Substitutions in a minibinder against a HIT domain-containing protein

An aspartate on a surface loop marked this site on the HIT domain-containing protein from Granulosicoccus, beside a helical patch bearing valine, proline and leucine. The starting design was a helical minibinder of 78 residues. All structures and binding outcomes came from computation, and none was measured.

Target sequence: MSIHPRILADTLEVCTTTSAHIRLMNDSRWPWLILLPVQDGIEELHDLTHQQRDGFMADVNQVSRVVQQVTSCKSVNVAMLGNVVAQLHCHVVARDEGDPNWPAPVWGFGSSVAYGAKPAETLMRAVIKSFR

Starting binder: MKETPEEESEEAEDRLEFFAFMYEQRFRINGPNPPNAETFTERALRMLLAIKADFPDDPEMQKKAEEIYRQILAKLKQ

Predicted starting complex, target first:
Amino acid sequence: MSIHPRILADTLEVCTTTSAHIRLMNDSRWPWLILLPVQDGIEELHDLTHQQRDGFMADVNQVSRVVQQVTSCKSVNVAMLGNVVAQLHCHVVARDEGDPNWPAPVWGFGSSVAYGAKPAETLMRAVIKSFR
Amino acid sequence: MKETPEEESEEAEDRLEFFAFMYEQRFRINGPNPPNAETFTERALRMLLAIKADFPDDPEMQKKAEEIYRQILAKLKQ
């Protein structure tokens, strides 16, 4: 399955489950994961079968839980926005008062600040462990 | 069901390292006088309490979390 080049360019690989490719947005301003269904040709949530969607959303839920556990954030935002990248992808973003652009959404704000290798590995390892 | 003591200690250390990184990042973004010091303090306290709650039988890890918390407080301007 081919992941859209813009997503590949903007993210770091975390893992692949039976339902989803899981990637870390390379923007350390917020702990921010991206999930894409493993199935080819999916653009809208309704393109997935009931079983595929159940598996995909279970993975979204697990990433949401582990991200909140690791970061102790006040809130987790979950969104699917397809205007620029049509391939279905779900954002899971840890949010807290005082983070950049709070309380507005993260999309379109400022410029990304790449992770150093160690902090990215720490977050990725926590996500990977949650699926073992 | 609980992970092994070594796995729990590694998980707690990972959480502390990541939190320390994110807090330092916010100092870099906001400078030495962040616009909402109470939010930074509240978040640091939330992390400390979460570690104590999740790892009640690991006093060494709780001590490390307390040290990080004190360091965060010391960096905030009074």

Initially, the binder's first helix laid F18 and F21 across the patch, while its second helix offered R43 and R46 to target D96. Each trial altered the best design so far, called the parent. Residues belong to the binder unless assigned to the target.

1. Variant E10L/E17D had a predicted affinity similar to the parent's and was not kept. Both positions lay on the first helix. Position 10 made no lasting contact with either side chain, and the shorter acid at 17 merely exchanged a glancing touch on target K118 for one on target T122.

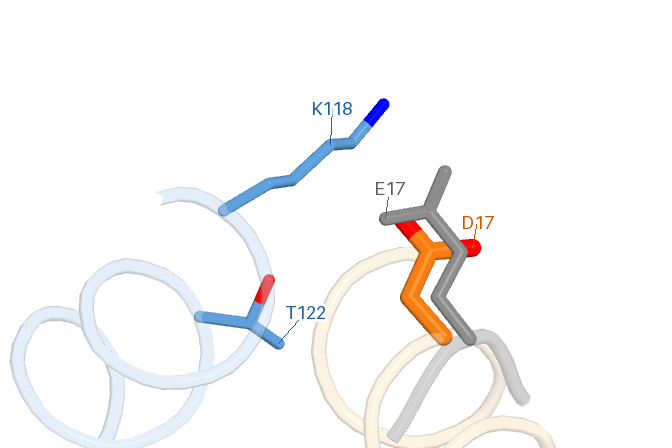
E17D near target K118 and T122, with the old side chain gray, the new one orange and target residues blue. In every panel, a dashed line is a polar contact in that particular model; the text goes by what most predictions agree on, which may be fewer bonds.

2. The computed verdict on E10M/R15S/R43I was reduced binding. The variant could not be placed reliably on the target. In the parent, R15 hydrogen-bonded to the backbone of target Q69 and R43 paired with target D96, whereas E10 was free. Serine is short and isoleucine uncharged, but the loss could not be assigned to either.

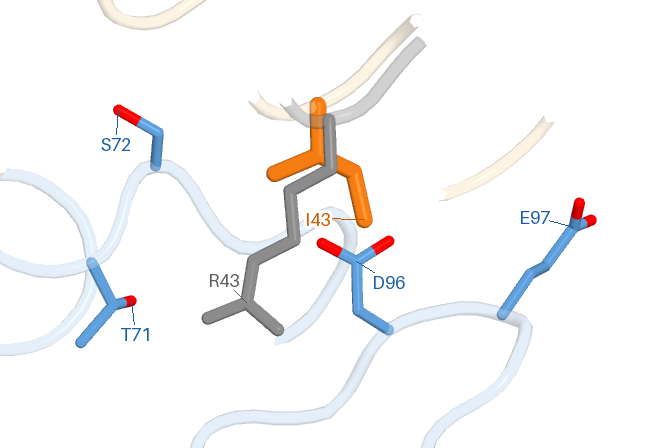
R43I overlaid on the parent's pose, with target T71, S72, D96 and E97.

3. With R15K/E17D/R43A, modelled affinity roughly matched the parent's, and the parent stayed. K15 preserved the backbone bond to target Q69, and D17 formed a salt bridge with target K118. A43 gave up the bridge to target D96, while F40 gained contact with target G98. The charge at 43 seemed dispensable here, perhaps because the gains offset it.

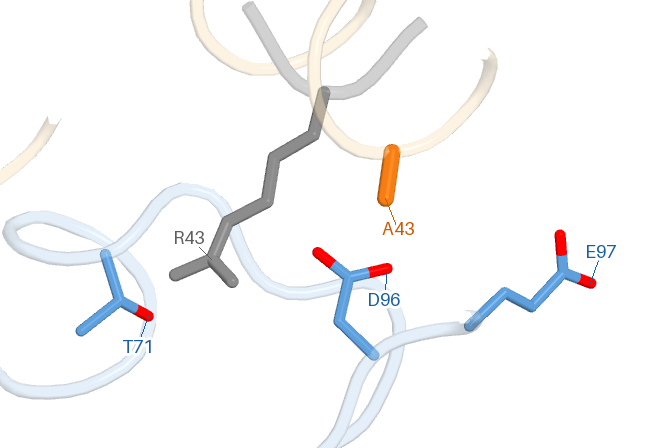
R43A beside target T71, D96 and E97.

4. E17D/Q25H/R26V was predicted to be detrimental to binding, and no dependable pose emerged. Q25 had hydrogen-bonded to target S28, and R26 had rested against target D99. Since E17D had twice been tolerated, suspicion fell on these neighbors late in the first helix, where a ring and a short branched group replaced flexible polar side chains.

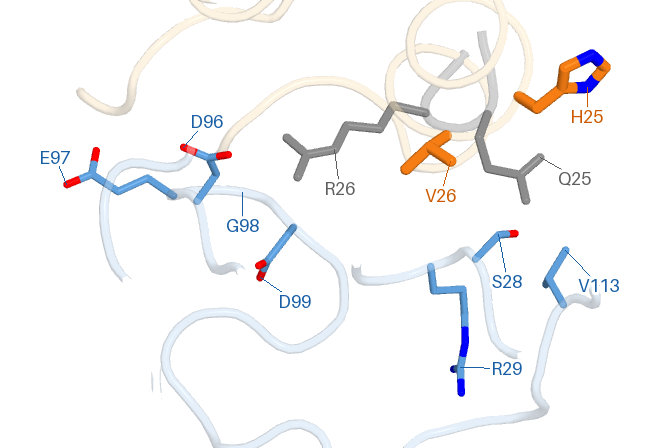
Q25H and R26V among target S28, R29, D96, E97, G98, D99 and V113.

5. Variant R15M/F21M/A50H showed about the same predicted affinity and was set aside. M15 traded the backbone hydrogen bond for packing against target V70 and T122. M21 reached only target P119, where the ring had also covered S28 and Y115, and H50 on the second helix made no stable contact. R46 lost its salt bridge, but new contacts from R26, I29 and N36 to the target's G98, P100 and E97 may have compensated.

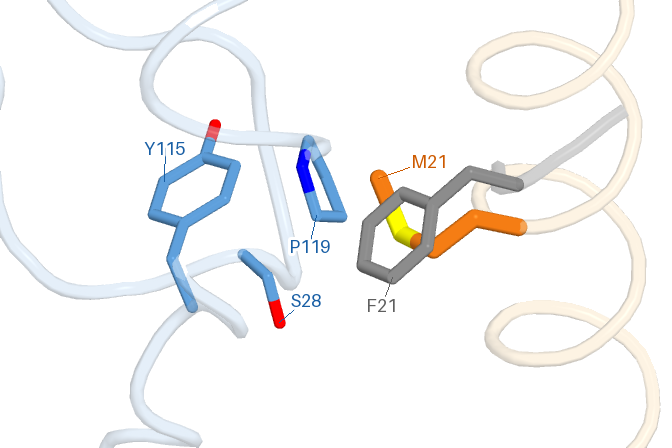
F21M facing target S28, Y115 and P119.

6. For R43K/M61A the predicted verdict was improved binding, and this variant became the parent. K43 kept the salt bridge to target D96 and added a hydrogen bond to the backbone of target T71, suggesting that lysine's compact charged tip could serve both. Elsewhere, E7 bonded to target K129, F18 reached target Y115 and R46 met target K74. Position 61, on the third helix, lay off the interface, although an indirect contribution was not excluded.

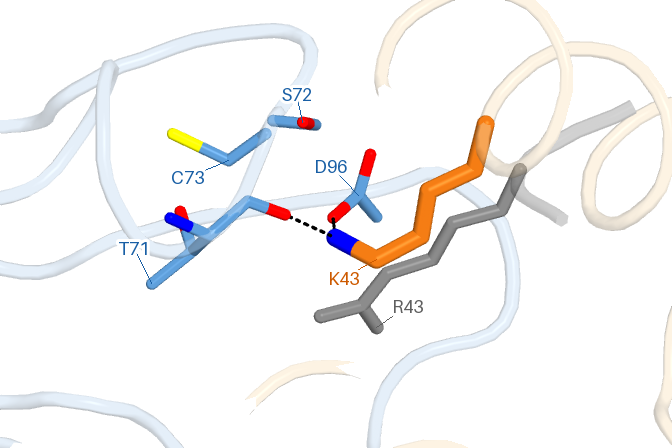
R43K with target T71, S72, C73 and D96.

7. With E7F/F19Y, computed affinity decreased. Neither aromatic residue on the first helix held a contact: the backbone hydrogen bond between position 7 and target K129 vanished, as did the light touch of position 19 on target T71. R46 also left target K74. New contacts from N30 and M47 apparently did not repay these losses.

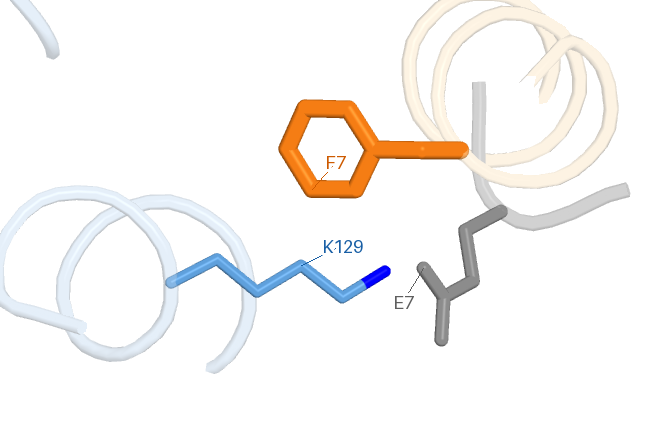
E7F near target K129.

8. K43N/R46Y was predicted to be about neutral and was not carried forward. Both second-helix salt bridges to target D96 disappeared, but N43 hydrogen-bonded to that aspartate and Y46 lay against target S72. R26 formed a replacement bridge to target D96, which suggested that the acid's partner could come from either helix.

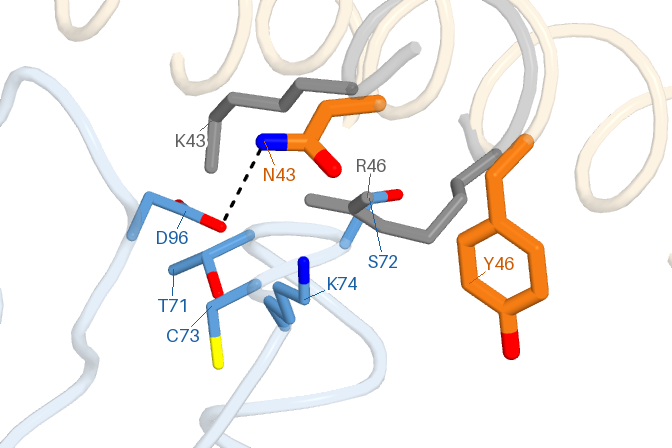
K43N and R46Y beside target T71, S72, C73, K74 and D96.

9. Variant M1S/I29L/T39A had higher predicted affinity and replaced the parent. The terminal S1 grazed target R132. L29, late in the first helix, brushed target R29 and V113, where isoleucine had packed against that arginine. A39 on the second helix retained threonine's contact with target E97. These small shifts did not explain the gain.

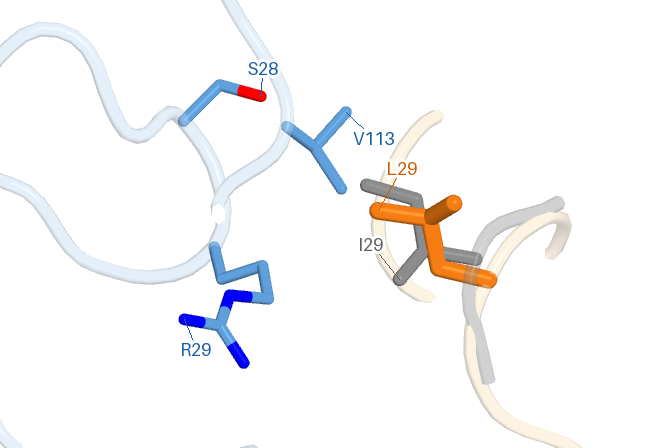
I29L near target S28, R29 and V113.

10. The modelled verdict on F21I/M22L/N30D was weaker binding. I21 retained only target P119, L22 lost methionine's contact with target P31, and position 30 remained unengaged. F18 also slipped off target P31, although E17 gained polar partners. Methionine at 21 had been tolerated with similarly reduced coverage, so losing the ring was probably not the whole explanation.

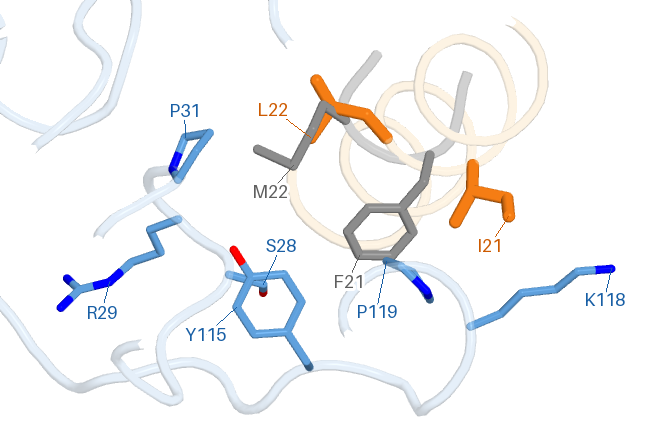
F21I and M22L with target S28, R29, P31, Y115, K118 and P119.

11. With A39S/R46E, predicted affinity fell sharply. S39 only skimmed target E97. E46 lost both the salt bridge to target D96 and the hydrogen bond to the backbone of target S72, while K43 moved its backbone bond from target T71 to S72. Putting an acid near the target's aspartate was a plausible cause, because a carboxylate would repel it and could not donate a hydrogen bond.

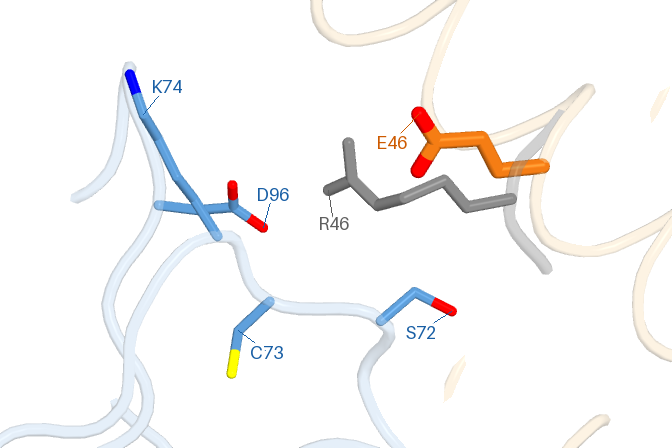
R46E near target S72, C73, K74 and D96.

12. E11N/F18M/M22K was predicted to impair binding. The pose shifted. N11 hydrogen-bonded to target K129, and K22 abandoned target P31 for the T71 backbone and a salt bridge with D96. M18 kept target V70, T71 and T122 but lost P31 and L123, and F21 lost target Y115. The new polar bonds seemed a poor exchange for nonpolar packing in the middle of the first helix.

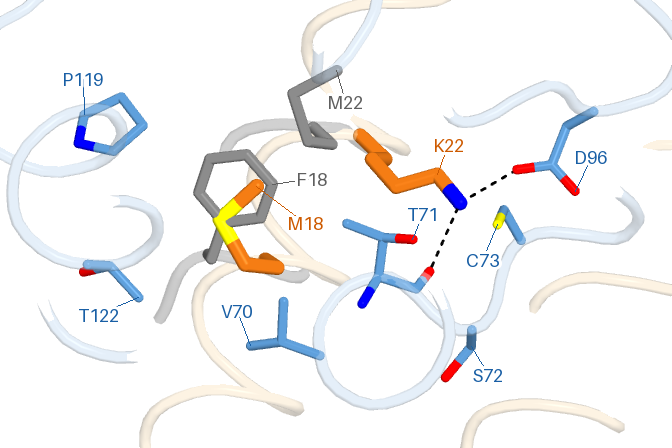
F18M and M22K among target V70, T71, S72, C73, D96, P119 and T122.

13. Variant E17S/F18L/R46N had much lower computed affinity. Of the broad patch under phenylalanine, L18 touched only target V70. S17 lost a marginal contact with target K118, and N46 engaged nothing, leaving target S72 and D96 without their bonds from this position. Unlike in trial 8, no replacement bridge appeared. Both helices had lost contacts, and their shares could not be separated.

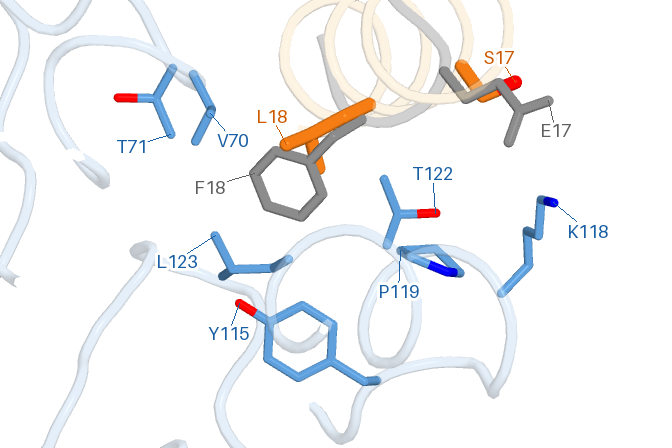
F18L and E17S with target V70, T71, Y115, K118, P119, T122 and L123.

14. For M22H/D58N the computed verdict was reduced binding. H22 still lay against target P31, and loop position 58 stayed clear of the target, so the contacts offered no explanation. A rigid, polar imidazole may have suited the proline less well than flexible methionine.

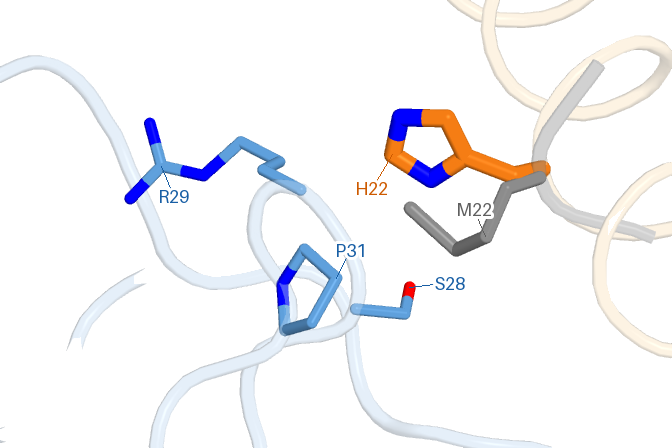
M22H near target S28, R29 and P31.

15. With E3S/F21W, predicted affinity rose greatly, and the variant became the parent. S3, in the N-terminal loop, shed a faint contact with target K129. W21 met the same target residues as phenylalanine had, S28, Y115 and P119, and its larger ring plausibly covered them more fully. M22 moved from target P31 to T71, N36 reached target E97, and R26 left target D99. Tryptophan was the likelier contributor, though it was never tested alone.

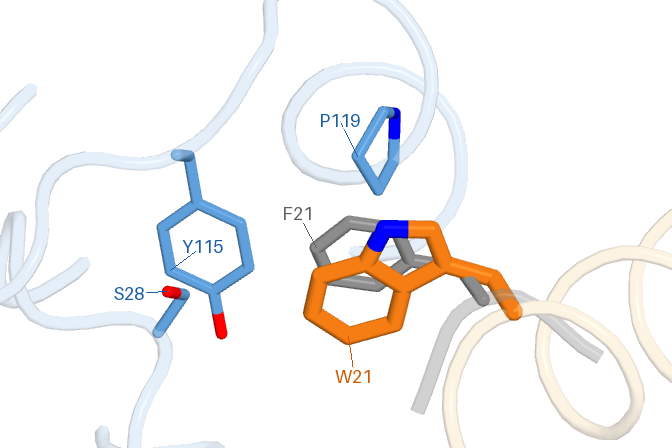
F21W against target S28, Y115 and P119.

16. E10R/M22H/A37V was predicted to be highly detrimental, and the models gave no trustworthy placement. In the parent, E10 had grazed target K129, M22 had rested on target T71, and A37 on the second helix had made no contact. Histidine at 22 again accompanied a loss, though arginine near the target's lysine could also have contributed.

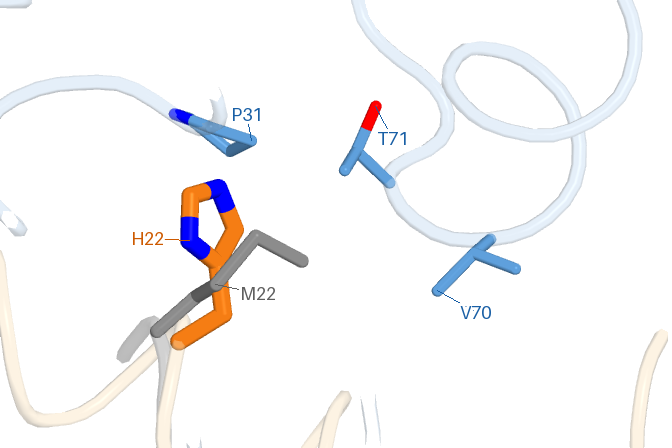
M22H with target P31, V70 and T71.

17. Variant R15I/F19I/R26N had far lower predicted affinity, again without a reliable pose. R15 had lain along target Q69 and V70, F19 had brushed target T71 and S72, and R26 had no stable partner. Isoleucine branches close to the backbone and favors helices less than arginine, so it may have served poorly where lysine and methionine had been tolerated.

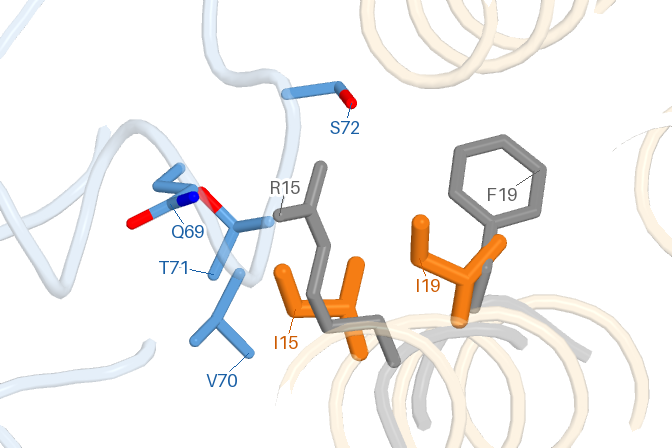
R15I and F19I beside target Q69, V70, T71 and S72.

18. The predicted verdict on E10R/F40Y was greatly reduced binding. R10 sat close to the like charge of target R125. Y40 on the second helix gained contact with target G98, but E42 came near target E97, another like-charge pair, and L29 and K43 lost contact with target V113 and S72, respectively. Repulsion was a reasonable inference, consistent with trial 16, despite a new salt bridge from E11 to target K129.

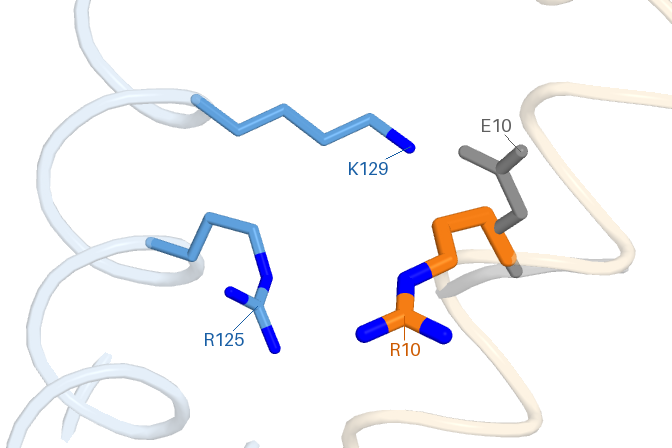
E10R near target R125 and K129.

The best design was that of trial 15, carrying M1S/E3S/F21W/I29L/T39A/R43K/M61A. Its interface was modelled with confidence, and it was predicted to bind far better than the start.

Final binder: SKSTPEEESEEAEDRLEFFAWMYEQRFRLNGPNPPNAEAFTEKALRMLLAIKADFPDDPEAQKKAEEIYRQILAKLKQ

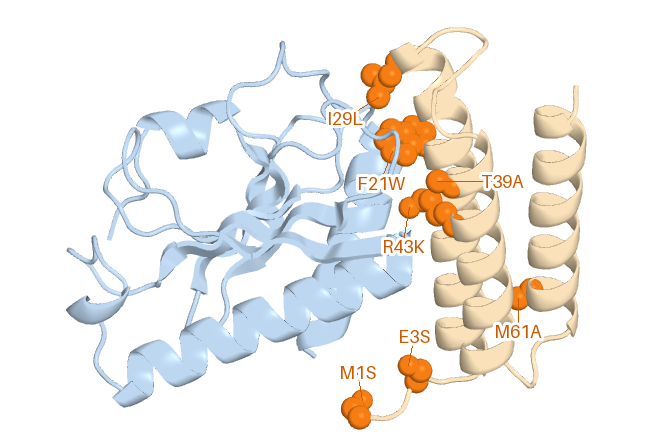
The final complex, with the target pale blue, the binder pale orange and side chains that differ from the start as orange spheres.

The predictions favored a nonpolar center on the first helix: phenylalanine at 18 over target V70, P119, T122 and L123, tryptophan at 21 over target S28, Y115 and P119, and methionine at 22 against target T71. Around it, the acids D14 and E17 paired with target R125 and K118, a long unbranched side chain suited position 15, Q25 bonded to target S28, and L29 met target R29 and V113. On the second helix, the models preferred K43 and R46, which bridged to target D96 while bonding to the backbone of target T71 and S72. Uncharged replacements there were tolerated when another residue still paired with the aspartate.

The predictions argued against smaller side chains at 18, leucine, lysine or histidine at 22, an acid at 46, and arginine at 10 near the target's basic helix. Because every trial combined substitutions, these preferences remained inferences about individual positions.